# A nanobody against a Herpetosiphon DUF427 protein

The starting design was a nanobody that set all three of its CDR loops around a short helix and the adjoining loop and strands of a DUF427 domain-containing protein from Herpetosiphon. The structures here were modelled, so every effect on binding is a prediction rather than a measurement.

Target: MLREISIKAKHDNATLAKGIETQSVFRLEGNWYFDQAAVDMHNLRVTERTYVCPHKGTCFWIDLVTDAGVVADVGWVYTIVKPNYEHIKDKIAFYGGNRHATAEA

Starting nanobody: QVQLVESGGGLVQAGGSLRLSCAASGIDIRSFLMAWYRQDPGKQRALVARINGLGLIYYDDSVKGRFTISRDNAKNTVHLQMNSLKPEDTAVYYCNADRSLDNLNYWGQGTQVTVSS

A model of the two together, with the target as the first chain:
Amino acid sequence: MLREISIKAKHDNATLAKGIETQSVFRLEGNWYFDQAAVDMHNLRVTERTYVCPHKGTCFWIDLVTDAGVVADVGWVYTIVKPNYEHIKDKIAFYGGNRHATAEA
Amino acid sequence: QVQLVESGGGLVQAGGSLRLSCAASGIDIRSFLMAWYRQDPGKQRALVARINGLGLIYYDDSVKGRFTISRDNAKNTVHLQMNSLKPEDTAVYYCNADRSLDNLNYWGQGTQVTVSS
Repeated sequence: MLREISIKAKHDNATLAKGIETQSVFRLEGNWYFDQAAVDMHNLRVTERTYVCPHKGTCFWIDLVTDAGVVADVGWVYTIVKPNYEHIKDKIAFYGGNRHATAEA
Repeated sequence: QVQLVESGGGLVQAGGSLRLSCAASGIDIRSFLMAWYRQDPGKQRALVARINGLGLIYYDDSVKGRFTISRDNAKNTVHLQMNSLKPEDTAVYYCNADRSLDNLNYWGQGTQVTVSS
């Protein structure tokens, strides 16, 4: 069964990402990894802040720019991956569920 | 009406350079995954270079270090700087704009690049 996954910005209900599970988005550890074409990057900014995951690799945090200011760490992108994680490389990831700045719909 | 108009192709000697441009109208390139593809006769189009709205770039291995993709948001234009050209780079080059979020995929009409030895 194919599901459509959407990530919405809470401040204006704009769609940040939308894809069909198994086609342009997949779930990993409760979070959603999107193909780049499935993400509207207009108001997203990749930062120099990183997280080094011992299993997956190194990701950069992504901020959301709004009229009210910048919301930090709404998503992330792994640009360096460890073995067995090539499939997440350069995918744009967002938290699953309902978060402070974003919501899964 | 969406249009992608490629320019900058032509005939050049091996070792030379060309700069391709893709001028977009009817879309905002910041919201699309922008790419250059090449097509050889009888083959499917092959990805050469890609740049997203975050500025993340991919190059095919055959062009790394020789080609540079860039984006000019003010002019709504994507460029492909092609240096150290080889006869193998001869192809029709296409600009592509992809936004699968809205099921949108646009192509230009292509520009011929011919590299003579």

Numbering runs sequentially along each chain and follows no antibody scheme. In CDR1, Arg30 and Ser31 met the target's loop at His42 and Asp40, while Leu33 rested against Gln36 and Ala37 of its helix. In CDR2, Asn52 hydrogen-bonded to target Gln36, Leu54 lay across Met41, Leu44, Arg45 and Val46, and Leu56 reached Val77. CDR3, from Asp98 to Leu101, ran along the helix and its neighbours.

## CDR1 at His42 and CDR3 along the helix

The first variant carried Arg30→Ser in CDR1, where the arginine had lain against target His42 and hydrogen-bonded to it. Introducing this mutation greatly decreased predicted affinity relative to the parent, the best design so far. The variant could not be placed reliably on the target, so it offered no new contacts to inspect. A serine is probably too short to cover the histidine ring as the arginine did.

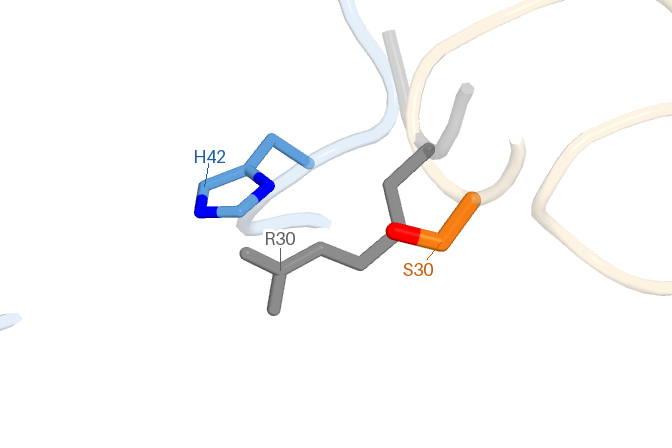
Arg30→Ser beside target His42, with the old side chain in gray, the new one in orange and target residues in blue. Throughout, dashed lines are the polar contacts of just the one model drawn; the text follows the consensus of the predictions, so the two can differ.

The next variant combined Asp28→Thr, Gly55→Asn and Leu101→Ile. Asp28 had only grazed target His42, and Gly55 had no lasting contact. Leu101 had nestled among target Thr15, Ala17, Ala38 and Val39, with a main-chain hydrogen bond to Ala37. The computed verdict on binding was strongly unfavorable. No dependable complex emerged, and this variant alone could not apportion the loss among its mutations.

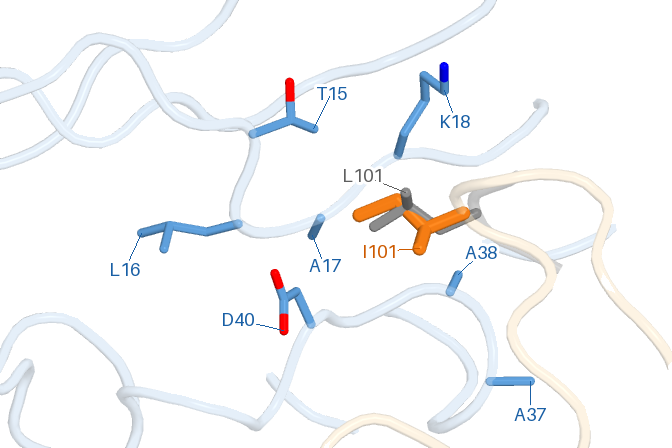
Leu101→Ile, one of the three mutations, with target Thr15 to Lys18, Ala37, Ala38 and Asp40.

Leu101→Ile was then made alone, changing the side chain that bridged the target's helix and the strand at Ala17. This variant was expected to bind far less tightly than the parent, and it found no convincing position on the target. Isoleucine matches leucine in size but branches next to the backbone, which may have fitted poorly in this version of CDR3.

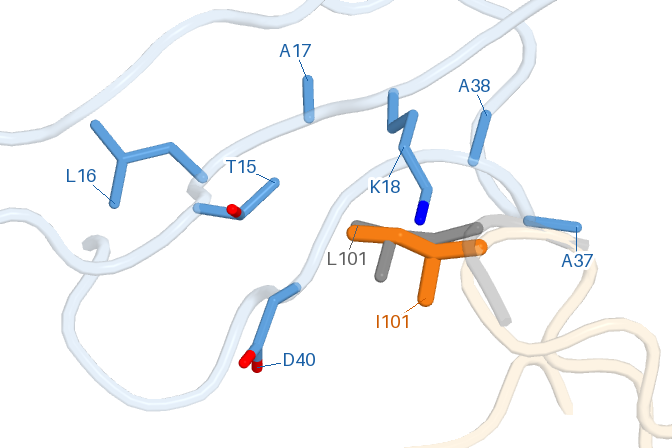
Leu101→Ile alone, with target Thr15 to Lys18, Ala37, Ala38 and Asp40.

Leu33→Val, Arg99→Glu and Ser100→Gly came together. Leu33 had covered target Gln36 and Ala37, Arg99 had formed a salt bridge with Asp40, and Ser100 had hydrogen-bonded to the backbone of Ala37 and Ala38. These substitutions sharply reduced modelled affinity and left the binding mode unresolved. A glutamate facing Asp40 would be repulsive, valine has less reach, and glycine loosens a loop, so any of the three could have contributed.

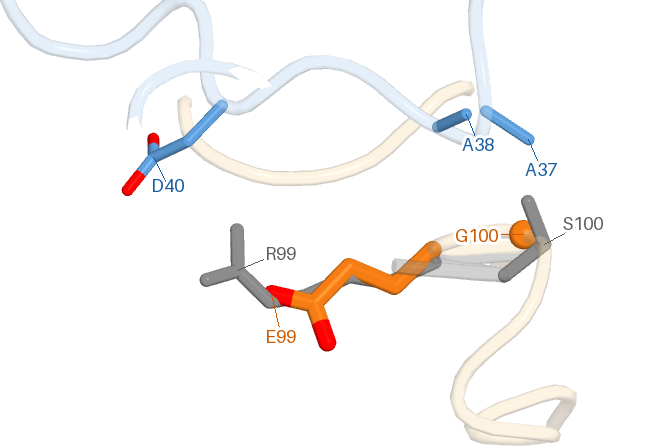
Ser100→Gly and Arg99→Glu, overlaid on the parent's pose, with target Ala37, Ala38 and Asp40.

With Leu101→Asn, the binder was modified again at the leucine lying against target Ala17, Ala38 and Val39, and its predicted affinity fell steeply. There was no trustworthy pose. Burying an amide costs its hydrogen bonds to water, and this largely nonpolar patch probably offered little in return.

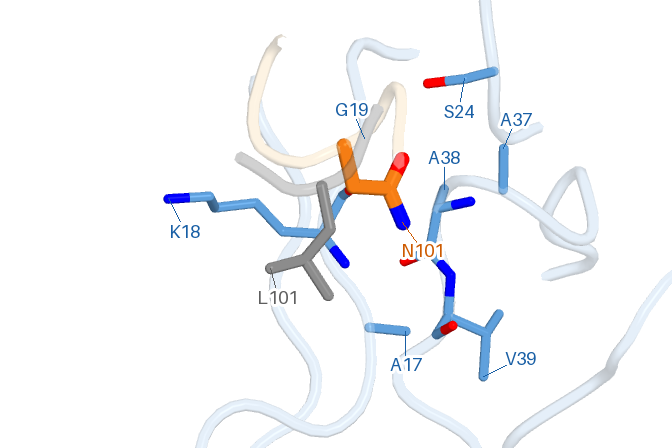
Leu101→Asn, overlaid on the parent's pose, with target residues including Ala17, Lys18, Ala38 and Val39.

Arg30→Lys kept the positive charge of the residue that had leaned on and hydrogen-bonded to target His42. Introducing it decreased predicted affinity. The lysine only brushed His42, and the binder also lost the hydrogen bond from Ser31 to target Asp40, the packing of Arg99 against Asp40, and that of Leu101 against Val39. Charge alone was apparently insufficient, and arginine's fit against the histidine may have steadied the wider interface.

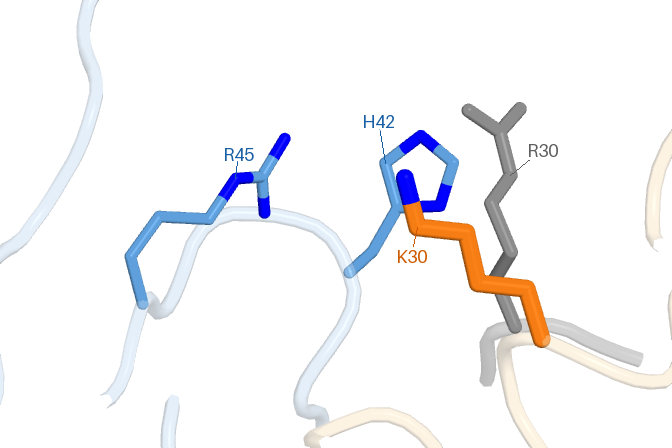
Arg30→Lys with target His42 and Arg45.

Asp28→Tyr, Ser31→Arg and Leu33→Lys all fell in CDR1. Asp28 had been at the fringe of target His42, Ser31 had hydrogen-bonded to Asp40, and Leu33 had lain on the helix. For this set the predicted verdict was strongly unfavorable, with no well-defined complex. Two long, charged side chains may have been hard to accommodate so close to the target, although none of the mutations was tested alone.

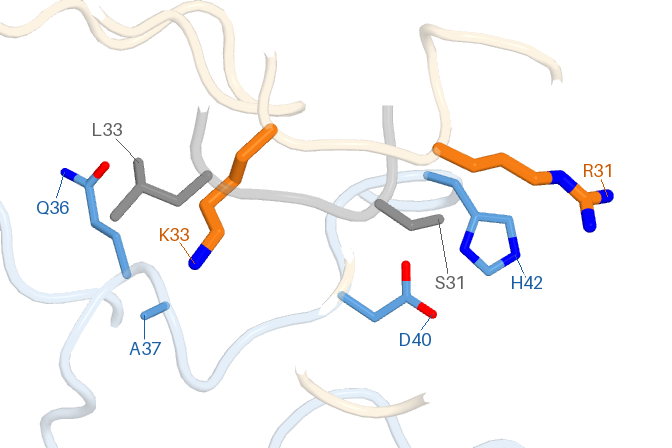
Ser31→Arg and Leu33→Lys with target Gln36, Ala37, Asp40 and His42.

Leu101→Phe put an aromatic ring where leucine had touched target Thr15, Ala17, Ala38 and Val39. The variant was expected to bind much less tightly than the parent, and its placement was uncertain. Taken with isoleucine and asparagine, this suggested that the site was sensitive to shape as well as to hydrophobicity.

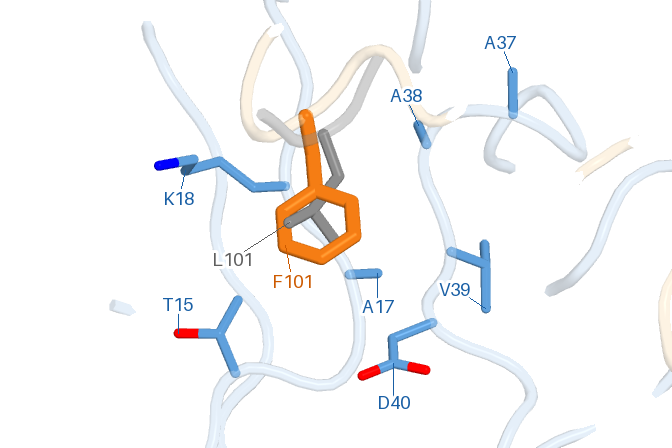
Leu101→Phe with target Thr15, Ala17, Lys18 and Ala37 to Asp40.

## The contacts at Val77, Asp40 and His42

Leu56→Val shortened the CDR2 residue that had rested on Val77, in a target strand. The substitution greatly reduced computed affinity, and no reliable pose remained. Valine may have fallen short of Val77, though one lost contact hardly explains so large an effect.

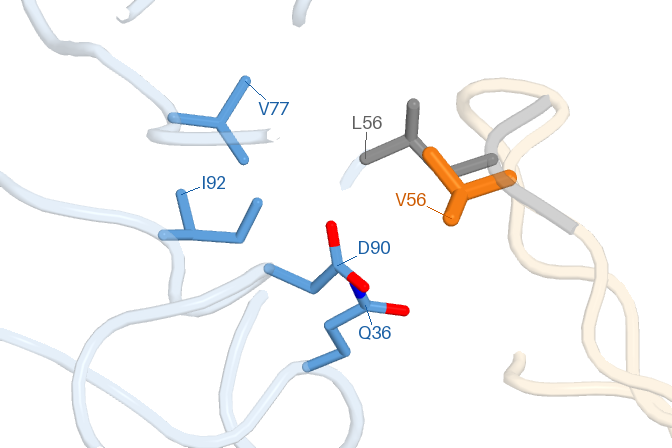
Leu56→Val with target Gln36, Val77, Asp90 and Ile92.

Arg99→Lys altered the CDR3 residue that had lain against target Asp40 in a salt bridge. Predicted affinity fell a long way, and the nanobody had no settled position. Arginine's guanidinium can offer a carboxylate two hydrogen bonds at once, and lysine probably could not reproduce that geometry or reach.

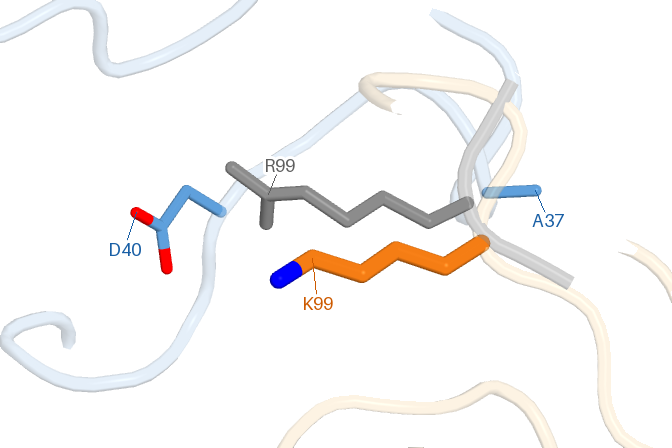
Arg99→Lys with target Ala37 and Asp40.

Arg30→Gly removed the side chain that had covered target His42. Introducing glycine greatly decreased modelled affinity, again without an interpretable complex. As with serine and lysine, loss of the arginine's packing was a plausible cause, here perhaps compounded by a more flexible loop. The starting design remained the parent.

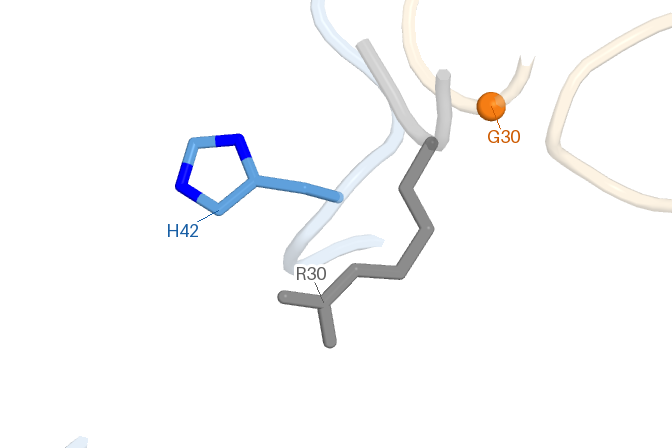
Arg30→Gly beside target His42.

## CDR3, CDR1 and the stretch from Ala37 to His42

Phe32→Tyr, Leu101→Ile and Leu104→Ala were made together. Neither Phe32 in CDR1 nor Leu104 in CDR3 had touched the target consistently, whereas Leu101 had occupied the patch between helix and strand. This variant was expected to bind far more tightly, and it became the parent with all three mutations.

Ile101 now made a backbone hydrogen bond to target Lys18 and lay against Lys18, Ala38, Val39 and Asp40, giving up leucine's contacts with Thr15, Ala17 and Ala37. Binder Leu54 gained contact with target Ile62, while Arg99 stopped packing against Asp40 but kept its salt bridge. Tyr32 and Ala104 made no steady contact. Since Leu101→Ile alone had been strongly unfavorable, one or both of its companions mattered, perhaps by changing how the loops sat. The contacts did not reveal how, or whether isoleucine itself helped.

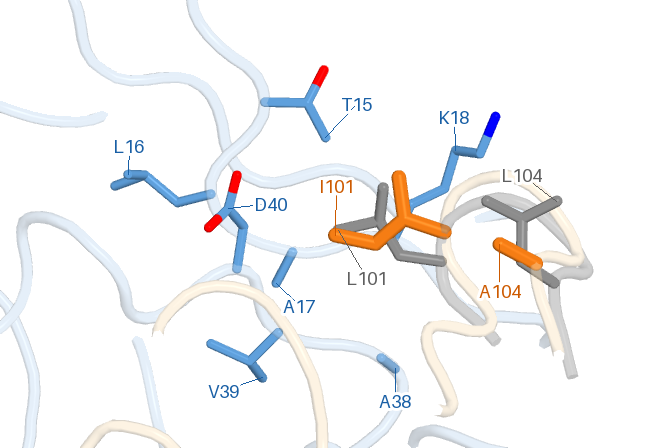
Leu101→Ile and Leu104→Ala with target Thr15 to Lys18 and Ala38 to Asp40.

Arg30→Ile, Leu56→Arg and Ser100→Tyr were tried on the new parent. There Arg30 lay against target His42, shared a main-chain hydrogen bond with it, and sat near the like charge of Arg45. Leu56 still touched Val77, and Ser100 bonded to the backbone of Ala37 and Ala38. The substitutions severely reduced predicted affinity and gave no credible pose. Any relief of repulsion from Arg45 was presumably outweighed by lost packing at His42, a charge beside Val77, or a bulky ring against the helix.

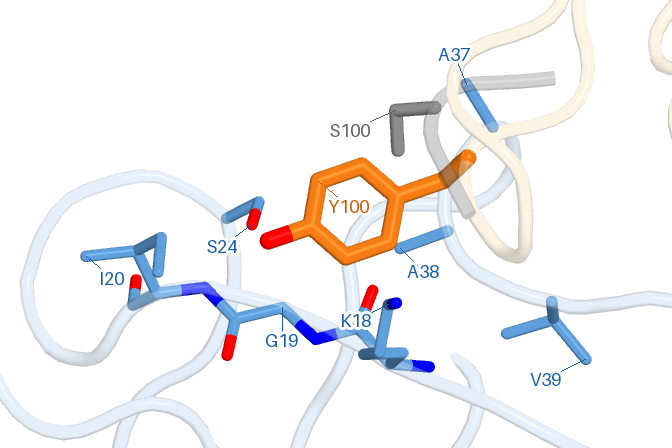
Ser100→Tyr, overlaid on the parent's pose, with target Lys18 to Ile20, Ser24 and Ala37 to Val39.

Ser31→Gln lengthened a residue that, in this parent, hydrogen-bonded to both Asp40 and His42 of the target. Computed affinity dropped sharply, and the complex was poorly defined. Glutamine can form hydrogen bonds too, but its amide probably lay too far out for a space suited to a small hydroxyl.

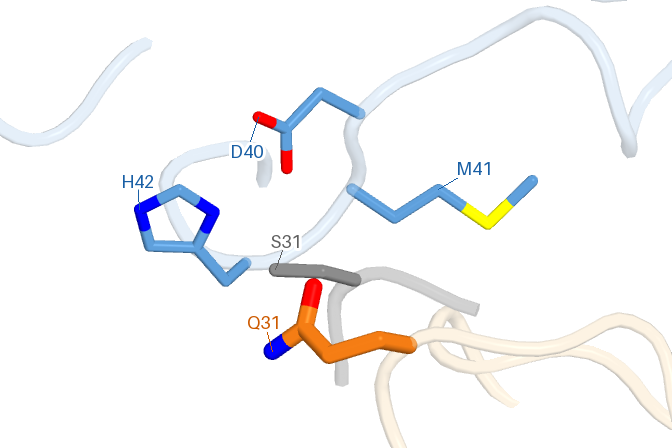
Ser31→Gln with target Asp40, Met41 and His42.

Asp98→Leu changed a CDR3 residue that had only skimmed target Ala37. Introducing it increased predicted affinity, and the variant was carried forward as the parent. Leu98 now packed against Ala37. A nonpolar side chain probably suited the alanine's methyl group better than a carboxylate, which is costly to shield from water.

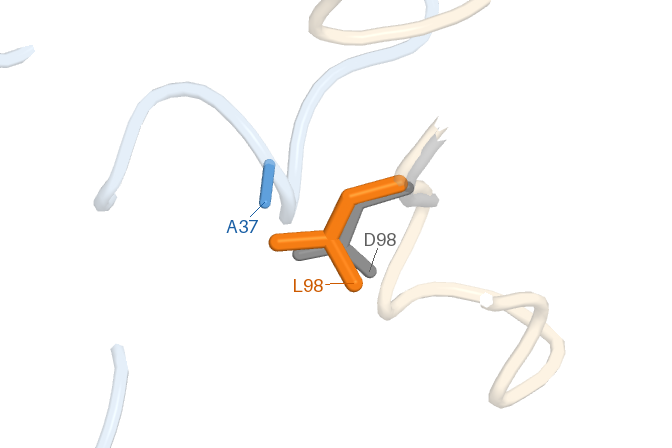
Asp98→Leu beside target Ala37.

Ser31→Ala removed the hydroxyl from the serine that bonded to target Asp40 and His42. The predicted verdict was unfavorable, and the parent was kept. Ala31 made only glancing contacts from Val39 to His42, and renewed packing of binder Arg99 against Asp40 did not compensate. Alanine cost less than glutamine had in the previous parent, suggesting that this position needed both small size and hydrogen bonding.

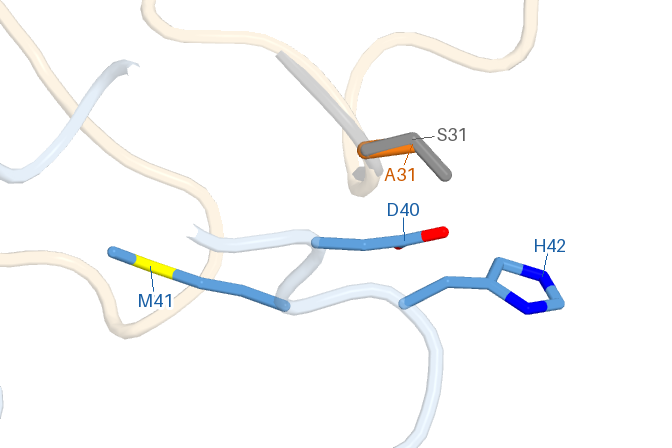
Ser31→Ala with target Asp40, Met41 and His42.

## The interface as a whole

The best design carried Phe32→Tyr, Asp98→Leu, Leu101→Ile and Leu104→Ala. It was predicted to bind far better than the starting nanobody, and its interface was modelled with confidence.

Final nanobody: QVQLVESGGGLVQAGGSLRLSCAASGIDIRSYLMAWYRQDPGKQRALVARINGLGLIYYDDSVKGRFTISRDNAKNTVHLQMNSLKPEDTAVYYCNALRSIDNANYWGQGTQVTVSS

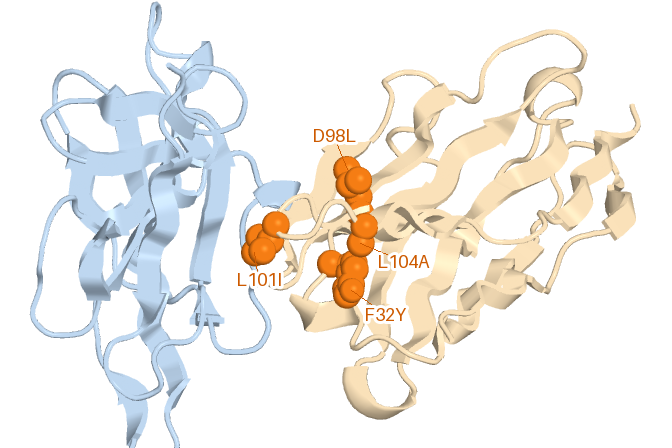
The final complex, with the target in pale blue, the binder in pale orange and side chains that differ from the start as orange spheres.

The predictions favor a binder that grips the target from Gln36 to His42 with closely fitted polar contacts flanked by aliphatic packing. On the polar side, they favor Arg30 against target His42, a small hydroxyl at Ser31 for Asp40 and His42, and Arg99 for the salt bridge to Asp40. Ser100 bonds to the helix backbone, though it was changed only alongside other residues. Asn52 and Leu54 also carry the interface but were never varied.

On the nonpolar side, they favor Leu98 alongside Leu33 over target Ala37, Leu56 at Val77, and an aliphatic residue at 101 against Ala38 and Val39, with isoleucine favored only in the company of Tyr32 and Ala104. They disfavor lysine in place of either arginine, shorter side chains at 30 or 56, added bulk or a missing hydroxyl at 31, and an amide or aromatic ring at 101.